Client: The target is bacterial ribose 5-phosphate isomerase B, with this sequence: MNHYSNPEKTIFLASDHAGFSLKTAVKRILGEFNLDVHDLGPENDEPASWAEYGAYGAGAVARDPDRLRAILICGSGIGMSIVANKFPGVRAALCHDAAAAAMSRRHNNANVLCLGGRVISEKTAEDIIHTWLVTAFDGGRHQVRLDYLQKTVELPNFCKDQ

The starting minibinder is: QRARIIETKESKSLKKLQYLIRRGDQEGLLKALKKYKKETKNPKMAAIYQKMIDLLEKYKGAKGKGEEKLMAKLRQLMFQAIMEYVANI

Backbone model:
């Protein structure tokens, strides 16, 4: 069980060194919302791995993926989406624009947003984040598709012989 | 004020531990873990620090013997301890 007082208000942040500058702007952007923001690092732009820091953020969400959320930032966003989606229950979406952010929420119930700090501007990040935070999951047939992911694909040893 | 940036003594300590991990500074990491365990008044955190100490010491032993499979398992257990840490700050 997680220990956050309001897990629906919780946003974990993490980046690698290439995403550090945009992460600083994202903290400012999130200041507009009623959120509890946990910056999981790094504290500066010295070399830091997207695999390691993405795992910290995605791992945090994976403890309660129905309620916890994260924003993960690297140079292109691609590495963050790769590492995050290794965690059962995490649905990470790389978004370069607000339309992708909306669809990631409406159709995929994304609980992790991945951003490319060398790809998008602070203004684009603001549009993405505003859209992502306010867009609800549509449910219905989209839930049926997510149920297959959760109940079949994410089971241990899905592709392996016993 | 709408958003809160969560900043606790434990969250600052975690960032220091993460830094030491990414630099591979095993001696600094062990020293920091022992210090934080001694300083904390939260029994859950003390137990988490002790678990991390035990894993790090086992990892150092495994590394000295070239036990690559055990080293990989110990890294996974250390990651799980870090996730437990995050859940408690």

Consultant: All the structures and binding outcomes here are computational estimates, and none has been measured.

Client: The first design makes Q1→S, R2→K and I6→V in the binder's N-terminal loop. Q1 has no stable contact, R2 grazes target G31 and F33 to L35, and I6 lies against target D36, V37 and H38. I claim it binds better than the starting reference. Agree or disagree?

Consultant: Agree, it is predicted to bind better and becomes the reference. V6 keeps the same partners and the backbone hydrogen bond to target V37, while S1 and K2 touch only lightly. These small differences don't explain the gain or single out a substitution.

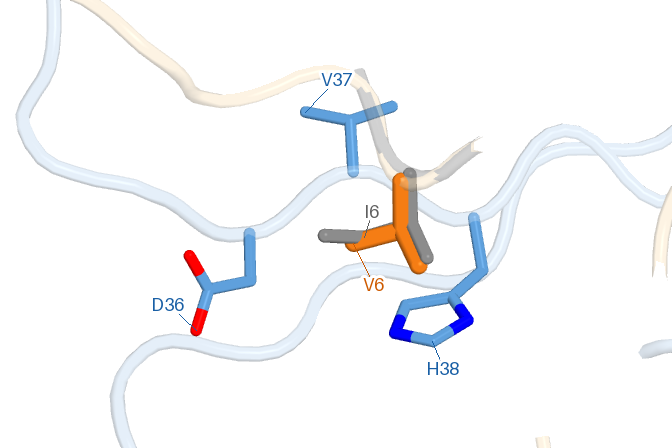
I6→V beside target D36, V37 and H38, with the old side chain gray, the new one orange and target residues blue. Dashes in these pictures mark polar contacts in a single prediction; the text counts only contacts that most of the models share.

Client: Next come K2→H, A3→R and F79→N. K2 brushes the target, A3 makes backbone hydrogen bonds with target G31 and F33, and F79, in helix 4, rests on target A55, Y56 and F87. Does this enhance binding?

Consultant: No, predicted binding is essentially unaltered, so the reference stays. H2 loses contact, R3 lacks those backbone bonds, and N79 keeps only target Y56. Binder R4 also loses its salt bridge to target D36. New contacts from binder R4, Q18 and R22 may compensate.

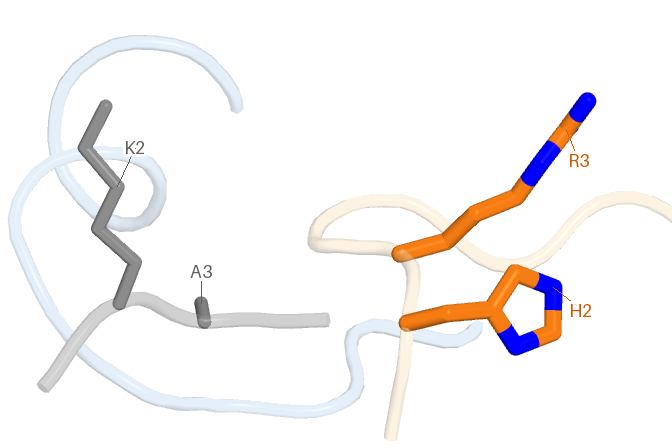
A3→R and K2→H, with the old binder laid onto the new pose and no target residue close enough to draw.

Client: R4 forms that salt bridge, plus backbone bonds to target L35 and V37. After R4→L, does binding go down?

Consultant: Yes, in the prediction it goes down sharply. The backbone bonds survive, but leucine cannot pair with an aspartate. That probably matters, though the previous design loses the bridge without harm. Binder R22 and V86 also lose contacts, which may add to the cost.

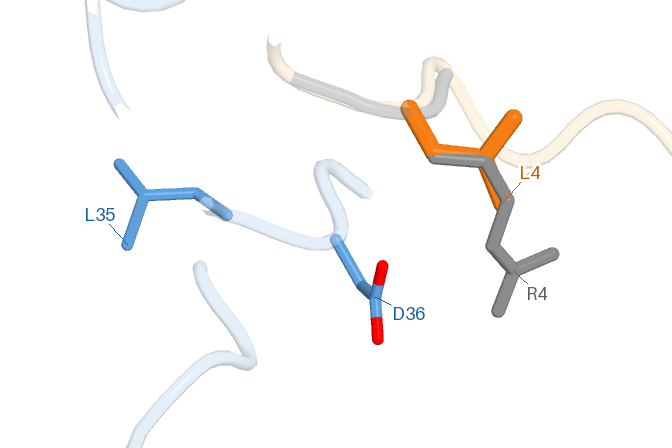
R4→L beside target L35 and D36.

Client: I82, in helix 4, sits against target Y56. What's the binding outcome of I82→V?

Consultant: A large predicted reduction. Valine still touches Y56, but binder V86 loses target F12. Being one carbon shorter, valine presumably fills this hydrophobic patch less well.

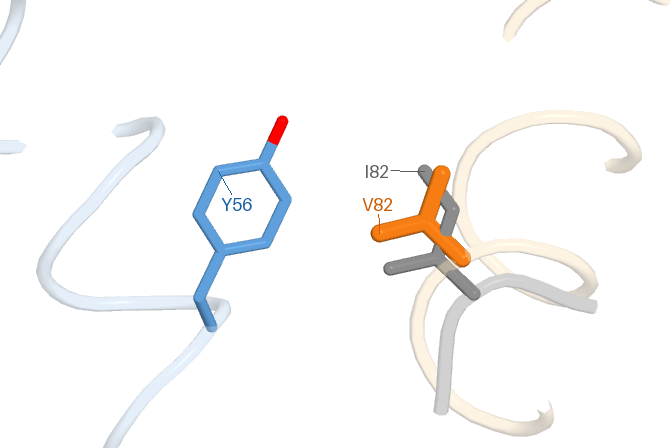
I82→V beside target Y56.

Client: Take K2→Y, Q18→K and M83→I. K2 makes only glancing contacts. Q18, in helix 1, bonds to the backbone of target L40 and leans on Y56, while M83 covers target Y56 and G59. Could these give a tighter hold?

Consultant: No, the modelled hold stays similar, and they are not kept. Y2 remains peripheral, K18 preserves both contacts, and I83 trades target Y56 for R63. Lysine can donate a hydrogen bond as glutamine does, which may explain why it fits.

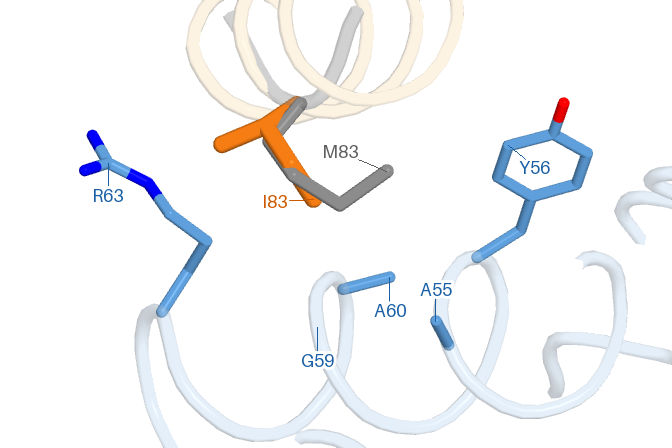
M83→I among target A55, Y56, G59, A60 and R63.

Client: Y19, in helix 1, just reaches target E46. If Y19→M were the only difference from the reference, would binding remain the same?

Consultant: Yes, it is expected to remain about the same, so Y19 stays. Methionine makes no lasting contact, and binder R23 gains a salt bridge with target E46. The tyrosine's light touch seems dispensable.

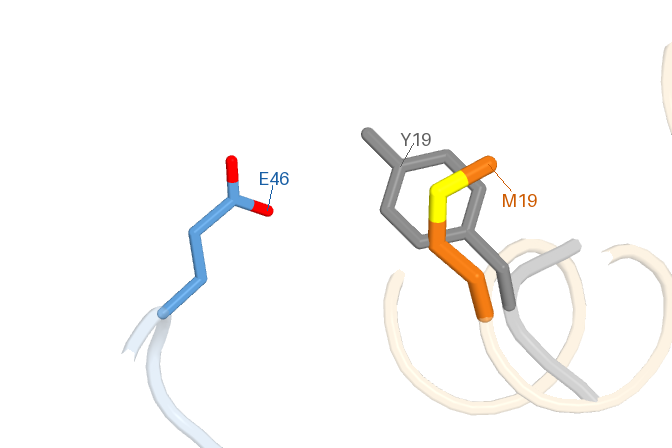
Y19→M near target E46.

Client: I89, the binder's last residue, grazes target H38. My claim is that I89→A makes a better binder. Do you agree?

Consultant: I agree: it is predicted to bind far better, and it becomes the reference. A89 lightly touches target H3, Y4 and H38. In helix 1, binder Q18 gains a hydrogen bond and packing with target Y53, and R22 bonds to target N44. Removing bulk at the end may let the whole binder seat better.

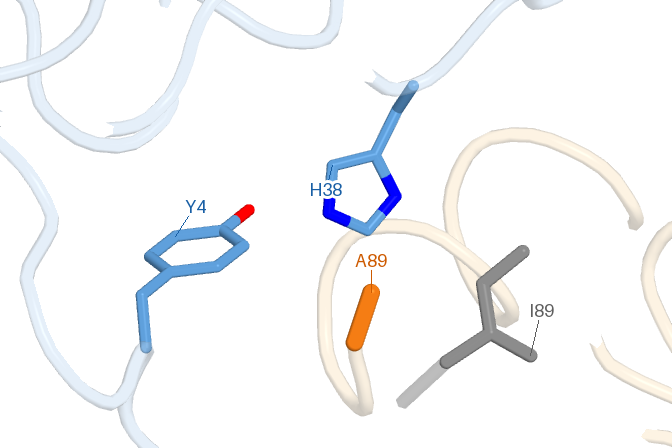
I89→A near target Y4 and H38.

Client: Now K15→D, F79→W and A89→W. K15, in helix 1, bonds to the backbone of target D39, F79 rests on target A55, Y56 and F87, and A89 brushes target H3, Y4 and H38. Do they enhance binding?

Consultant: No, they greatly reduce predicted binding, and no reliable bound arrangement emerges. Aspartate could be repelled by target D39 and E43, and either tryptophan could be too large, but these possibilities can't be separated.

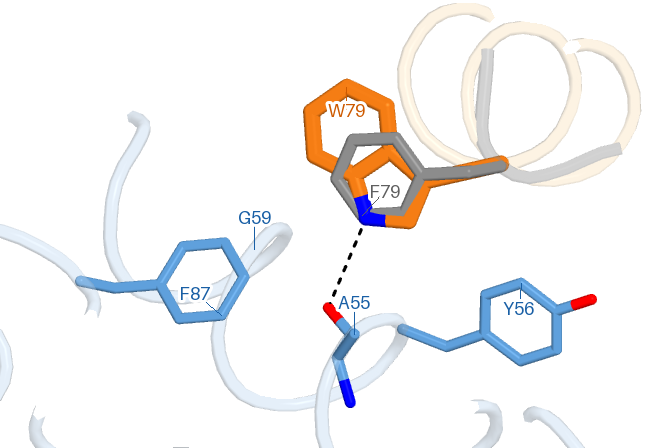
F79→W with target A55, Y56, G59 and F87.

Client: Back to I82, against target Y56. Does binding drop after I82→M?

Consultant: No, predicted binding stays level, and isoleucine is retained. Methionine keeps target Y56 and also reaches L40. Taken with valine, this suggests the position needs enough hydrophobic bulk, while extra reach adds little.

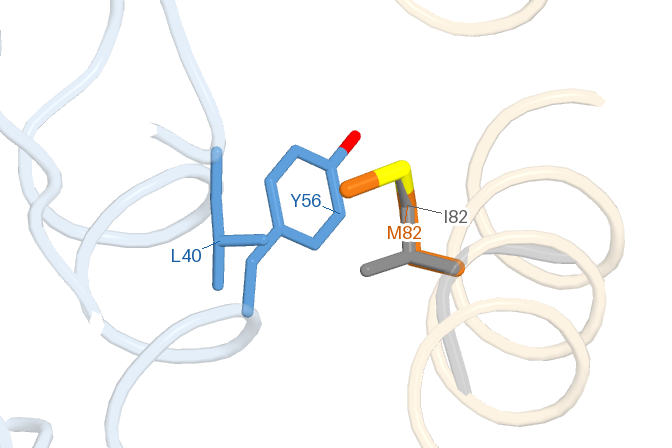
I82→M beside target L40 and Y56.

Client: K15 donates a hydrogen bond to the backbone of target D39. What's the outcome of K15→H?

Consultant: No meaningful shift in predicted binding, so lysine stays. Histidine keeps that bond and lies against target E43. A hydrogen-bond donor appears to suffice, even without lysine's full positive charge.

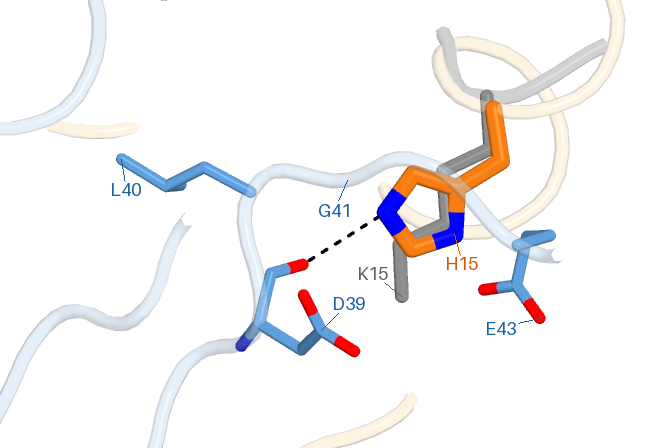
K15→H near target D39, L40, G41 and E43.

Client: Consider K16→R, R22→F and A87→Q. K16 has no stable contact, and A87 skims target R63. R22 hydrogen-bonds to target N44, Y53 and the P47 backbone, and lies against A48 and Y53. Could this design hold more tightly?

Consultant: No, the prediction is a looser hold. F22 touches only target P47, and binder Q18 loses its bond to target Y53. R16 and Q87 make little or no contact. The likeliest cause is that phenylalanine cannot supply arginine's hydrogen bonds, though that substitution isn't isolated.

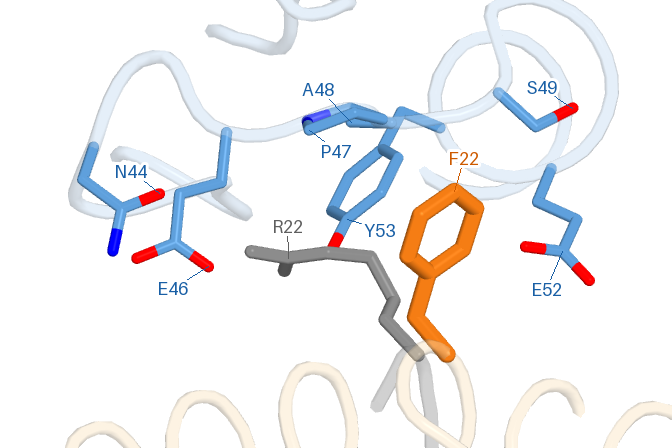
R22→F with target N44, E46, P47, A48 and Y53.

Client: Next are A3→F, V6→L and N88→Y. A3 nestles against target G31 and L35, with a backbone bond to F33. V6 touches target D36 and H38, with a backbone bond to V37, and N88 grazes target N2. Would binding remain the same?

Consultant: No, it is predicted to decrease greatly, with no trustworthy placement of the binder. The bulkier side chains may crowd the close backbone pairing, but no single one can be blamed.

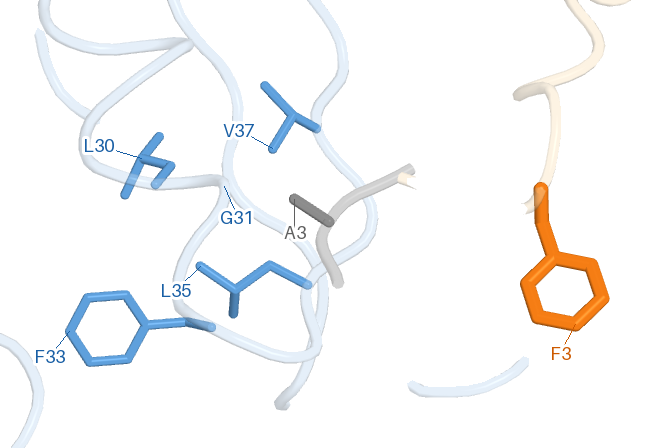
A3→F, with the variant laid onto the earlier design's pose, beside target L30, G31, F33, L35 and V37.

Client: K16, in helix 1, has no regular partner on the target. I claim K16→D is a better binder. Agree or disagree?

Consultant: Disagree; predicted binding is about equal, and the reference stands. Aspartate finds no partner either, which is probably why the charge reversal is tolerated.

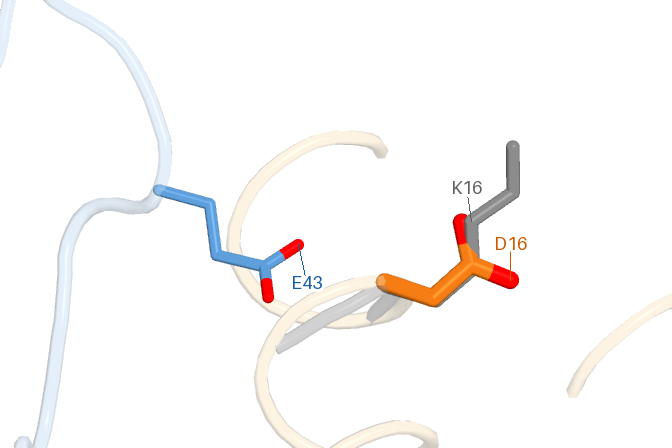
K16→D, with target E43 drawn.

Client: Does K16→N, at that same unengaged position, enhance binding?

Consultant: No, computed binding is again unaltered, and it isn't carried forward. Asparagine also stays clear of the target, so this position seems indifferent to charge.

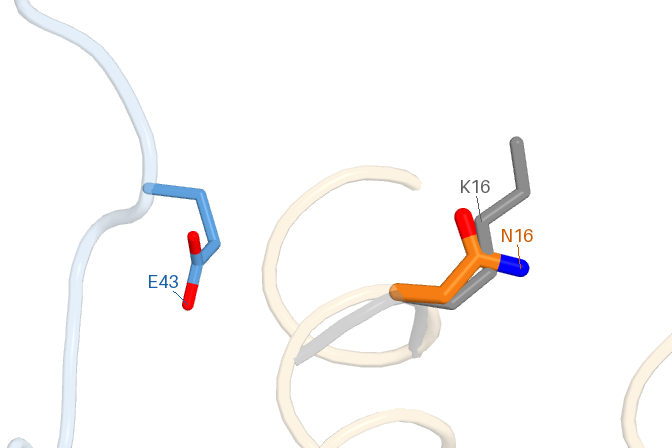
K16→N, with target E43 drawn.

Client: Now S1→T, A3→R and R4→Y. S1 brushes target G31, and A3 touches G31 and L35 and bonds to the F33 backbone. R4 pairs with the backbone of target L35 and V37 and forms the D36 salt bridge. Does binding go down?

Consultant: Yes, it is predicted to go down. T1 and R3 make no persistent contact. Y4 lies against target L35 and keeps the V37 bond, but loses the L35 bond and the salt bridge. The loop appears to peel partly away, and the cost of replacing R4 would fit the leucine result.

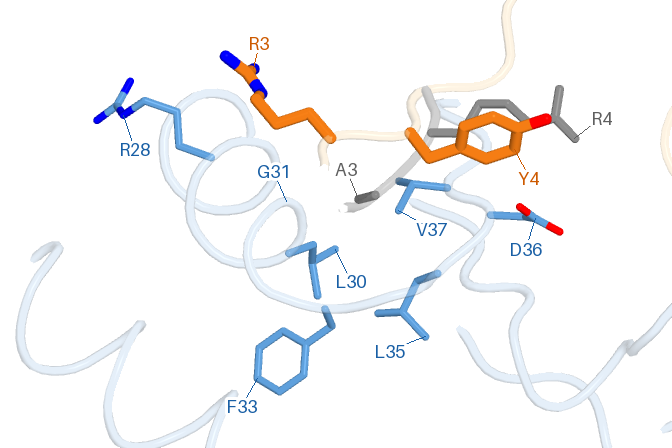
R4→Y and A3→R near target G31, F33, L35, D36 and V37.

Client: Take S1→A, Y19→L and R22→F. S1 skims target G31, Y19 now rests on target E46, and R22 bonds to target N44, P47 and Y53. What's the binding outcome?

Consultant: A steep reduction in predicted binding. A1 picks up target N34, L19 only grazes E46, and F22 again keeps just P47. Both designs with F22 lose ground, which points toward arginine's polar network, although the accompanying substitutions may affect how much.

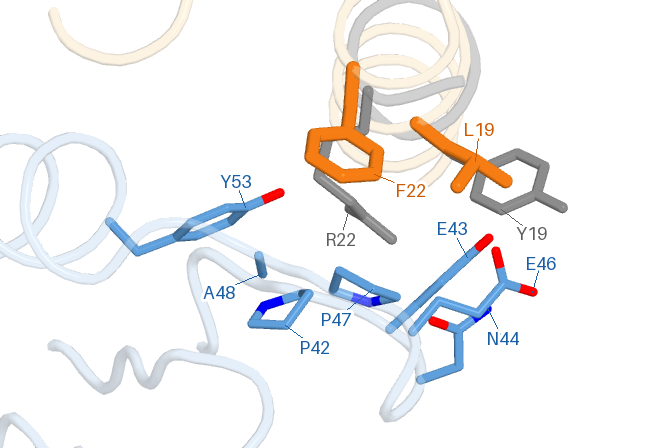
R22→F and Y19→L near target N44, E46, P47, A48 and Y53.

Client: What about K15→Q, R22→K and Y85→V? K15 bonds to the target D39 backbone, and R22 to target N44, P47 and Y53. Y85, in helix 4, bonds to target H38 and lies against L40. Could they tighten the hold?

Consultant: No, the modelled hold is much looser. Q15 only brushes target D39 and E43, K22 keeps just the P47 backbone bond, and V85 loses contact. Binder Q18 also loses its bonds to target L40 and Y53. Lysine seems unable to replace arginine's several-way hydrogen bonding, but the blame may be shared.

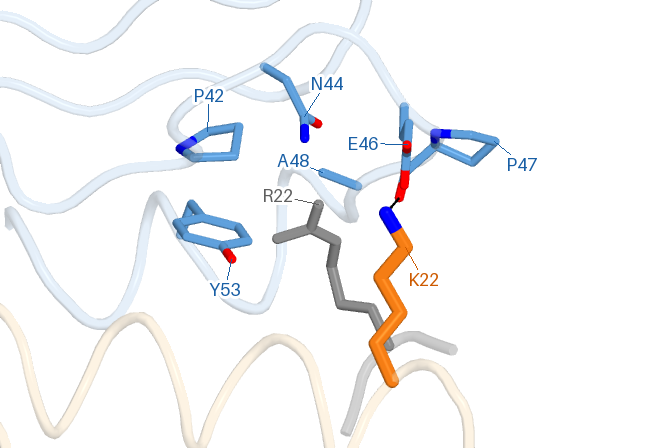
R22→K with target N44, E46, P47, A48 and Y53.

Client: Consider Q18→E, F79→Y and I82→L. Q18 bonds to target Y53 and the L40 backbone and touches Y56. F79 rests on target A55, Y56 and F87, and I82 on Y56. With only these differences, would binding remain the same?

Consultant: No, it is expected to decrease. E18 keeps target Y53 but loses L40 and Y56, Y79 trades F87 for G59, and L82 still meets Y56. Binder R22 also loses its bond to target N44. Unlike glutamine or lysine, charged glutamate cannot donate a hydrogen bond to a backbone carbonyl, a plausible but unisolated cause.

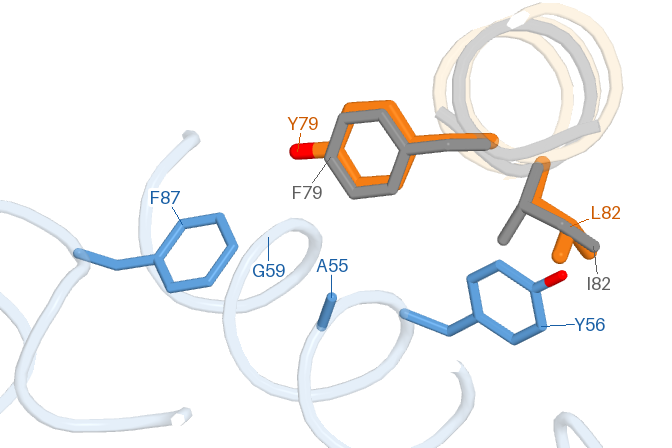
F79→Y and I82→L beside target A55, Y56, G59 and F87.

Client: Which design is best overall?

Consultant: The one carrying Q1→S, R2→K, I6→V and I89→A. It is predicted to bind far better than the start, with a confidently modelled interface. Its sequence is: SKARIVETKESKSLKKLQYLIRRGDQEGLLKALKKYKKETKNPKMAAIYQKMIDLLEKYKGAKGKGEEKLMAKLRQLMFQAIMEYVANA

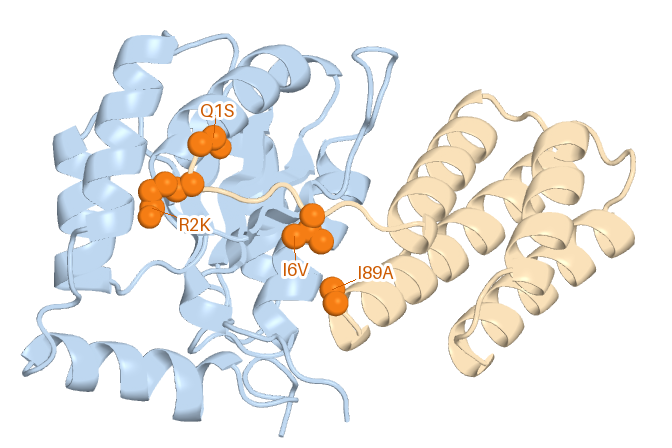
The whole final complex, with the target pale blue, the binder pale orange and the side chains that differ from the start as orange spheres.

Client: So what does this target want from a binder?

Consultant: The predictions favor three contact regions. First, the binder's N-terminal loop pairs backbone to backbone with target G31 to V37. It does best with compact residues at 3 and 6 and with R4 facing target D36.

Second, helix 1 offers hydrogen-bond donors to the acidic target loop from D39 to A48 and to Y53. Lysine or histidine serves at 15, and glutamine at 18, where lysine is tolerated in combination. Arginine is favored at 22, since every design replacing it fares worse, although always alongside other substitutions.

Third, helix 4 covers the hydrophobic surface around target Y56 with F79, I82, M83 and V86, while Y85 bonds to target H38. Position 82 needs a side chain like isoleucine or methionine, whereas 79 and 83 accept some change. At 89, small alanine is strongly favored over isoleucine.

Binder positions 16 and 19 appear permissive. The predictions argue against leucine at 4 and valine at 82. Less certainly, because these come in groups, they also discourage acids at 15 or 18, losing R22 or Y85, and large aromatics at 3, 88 or 89.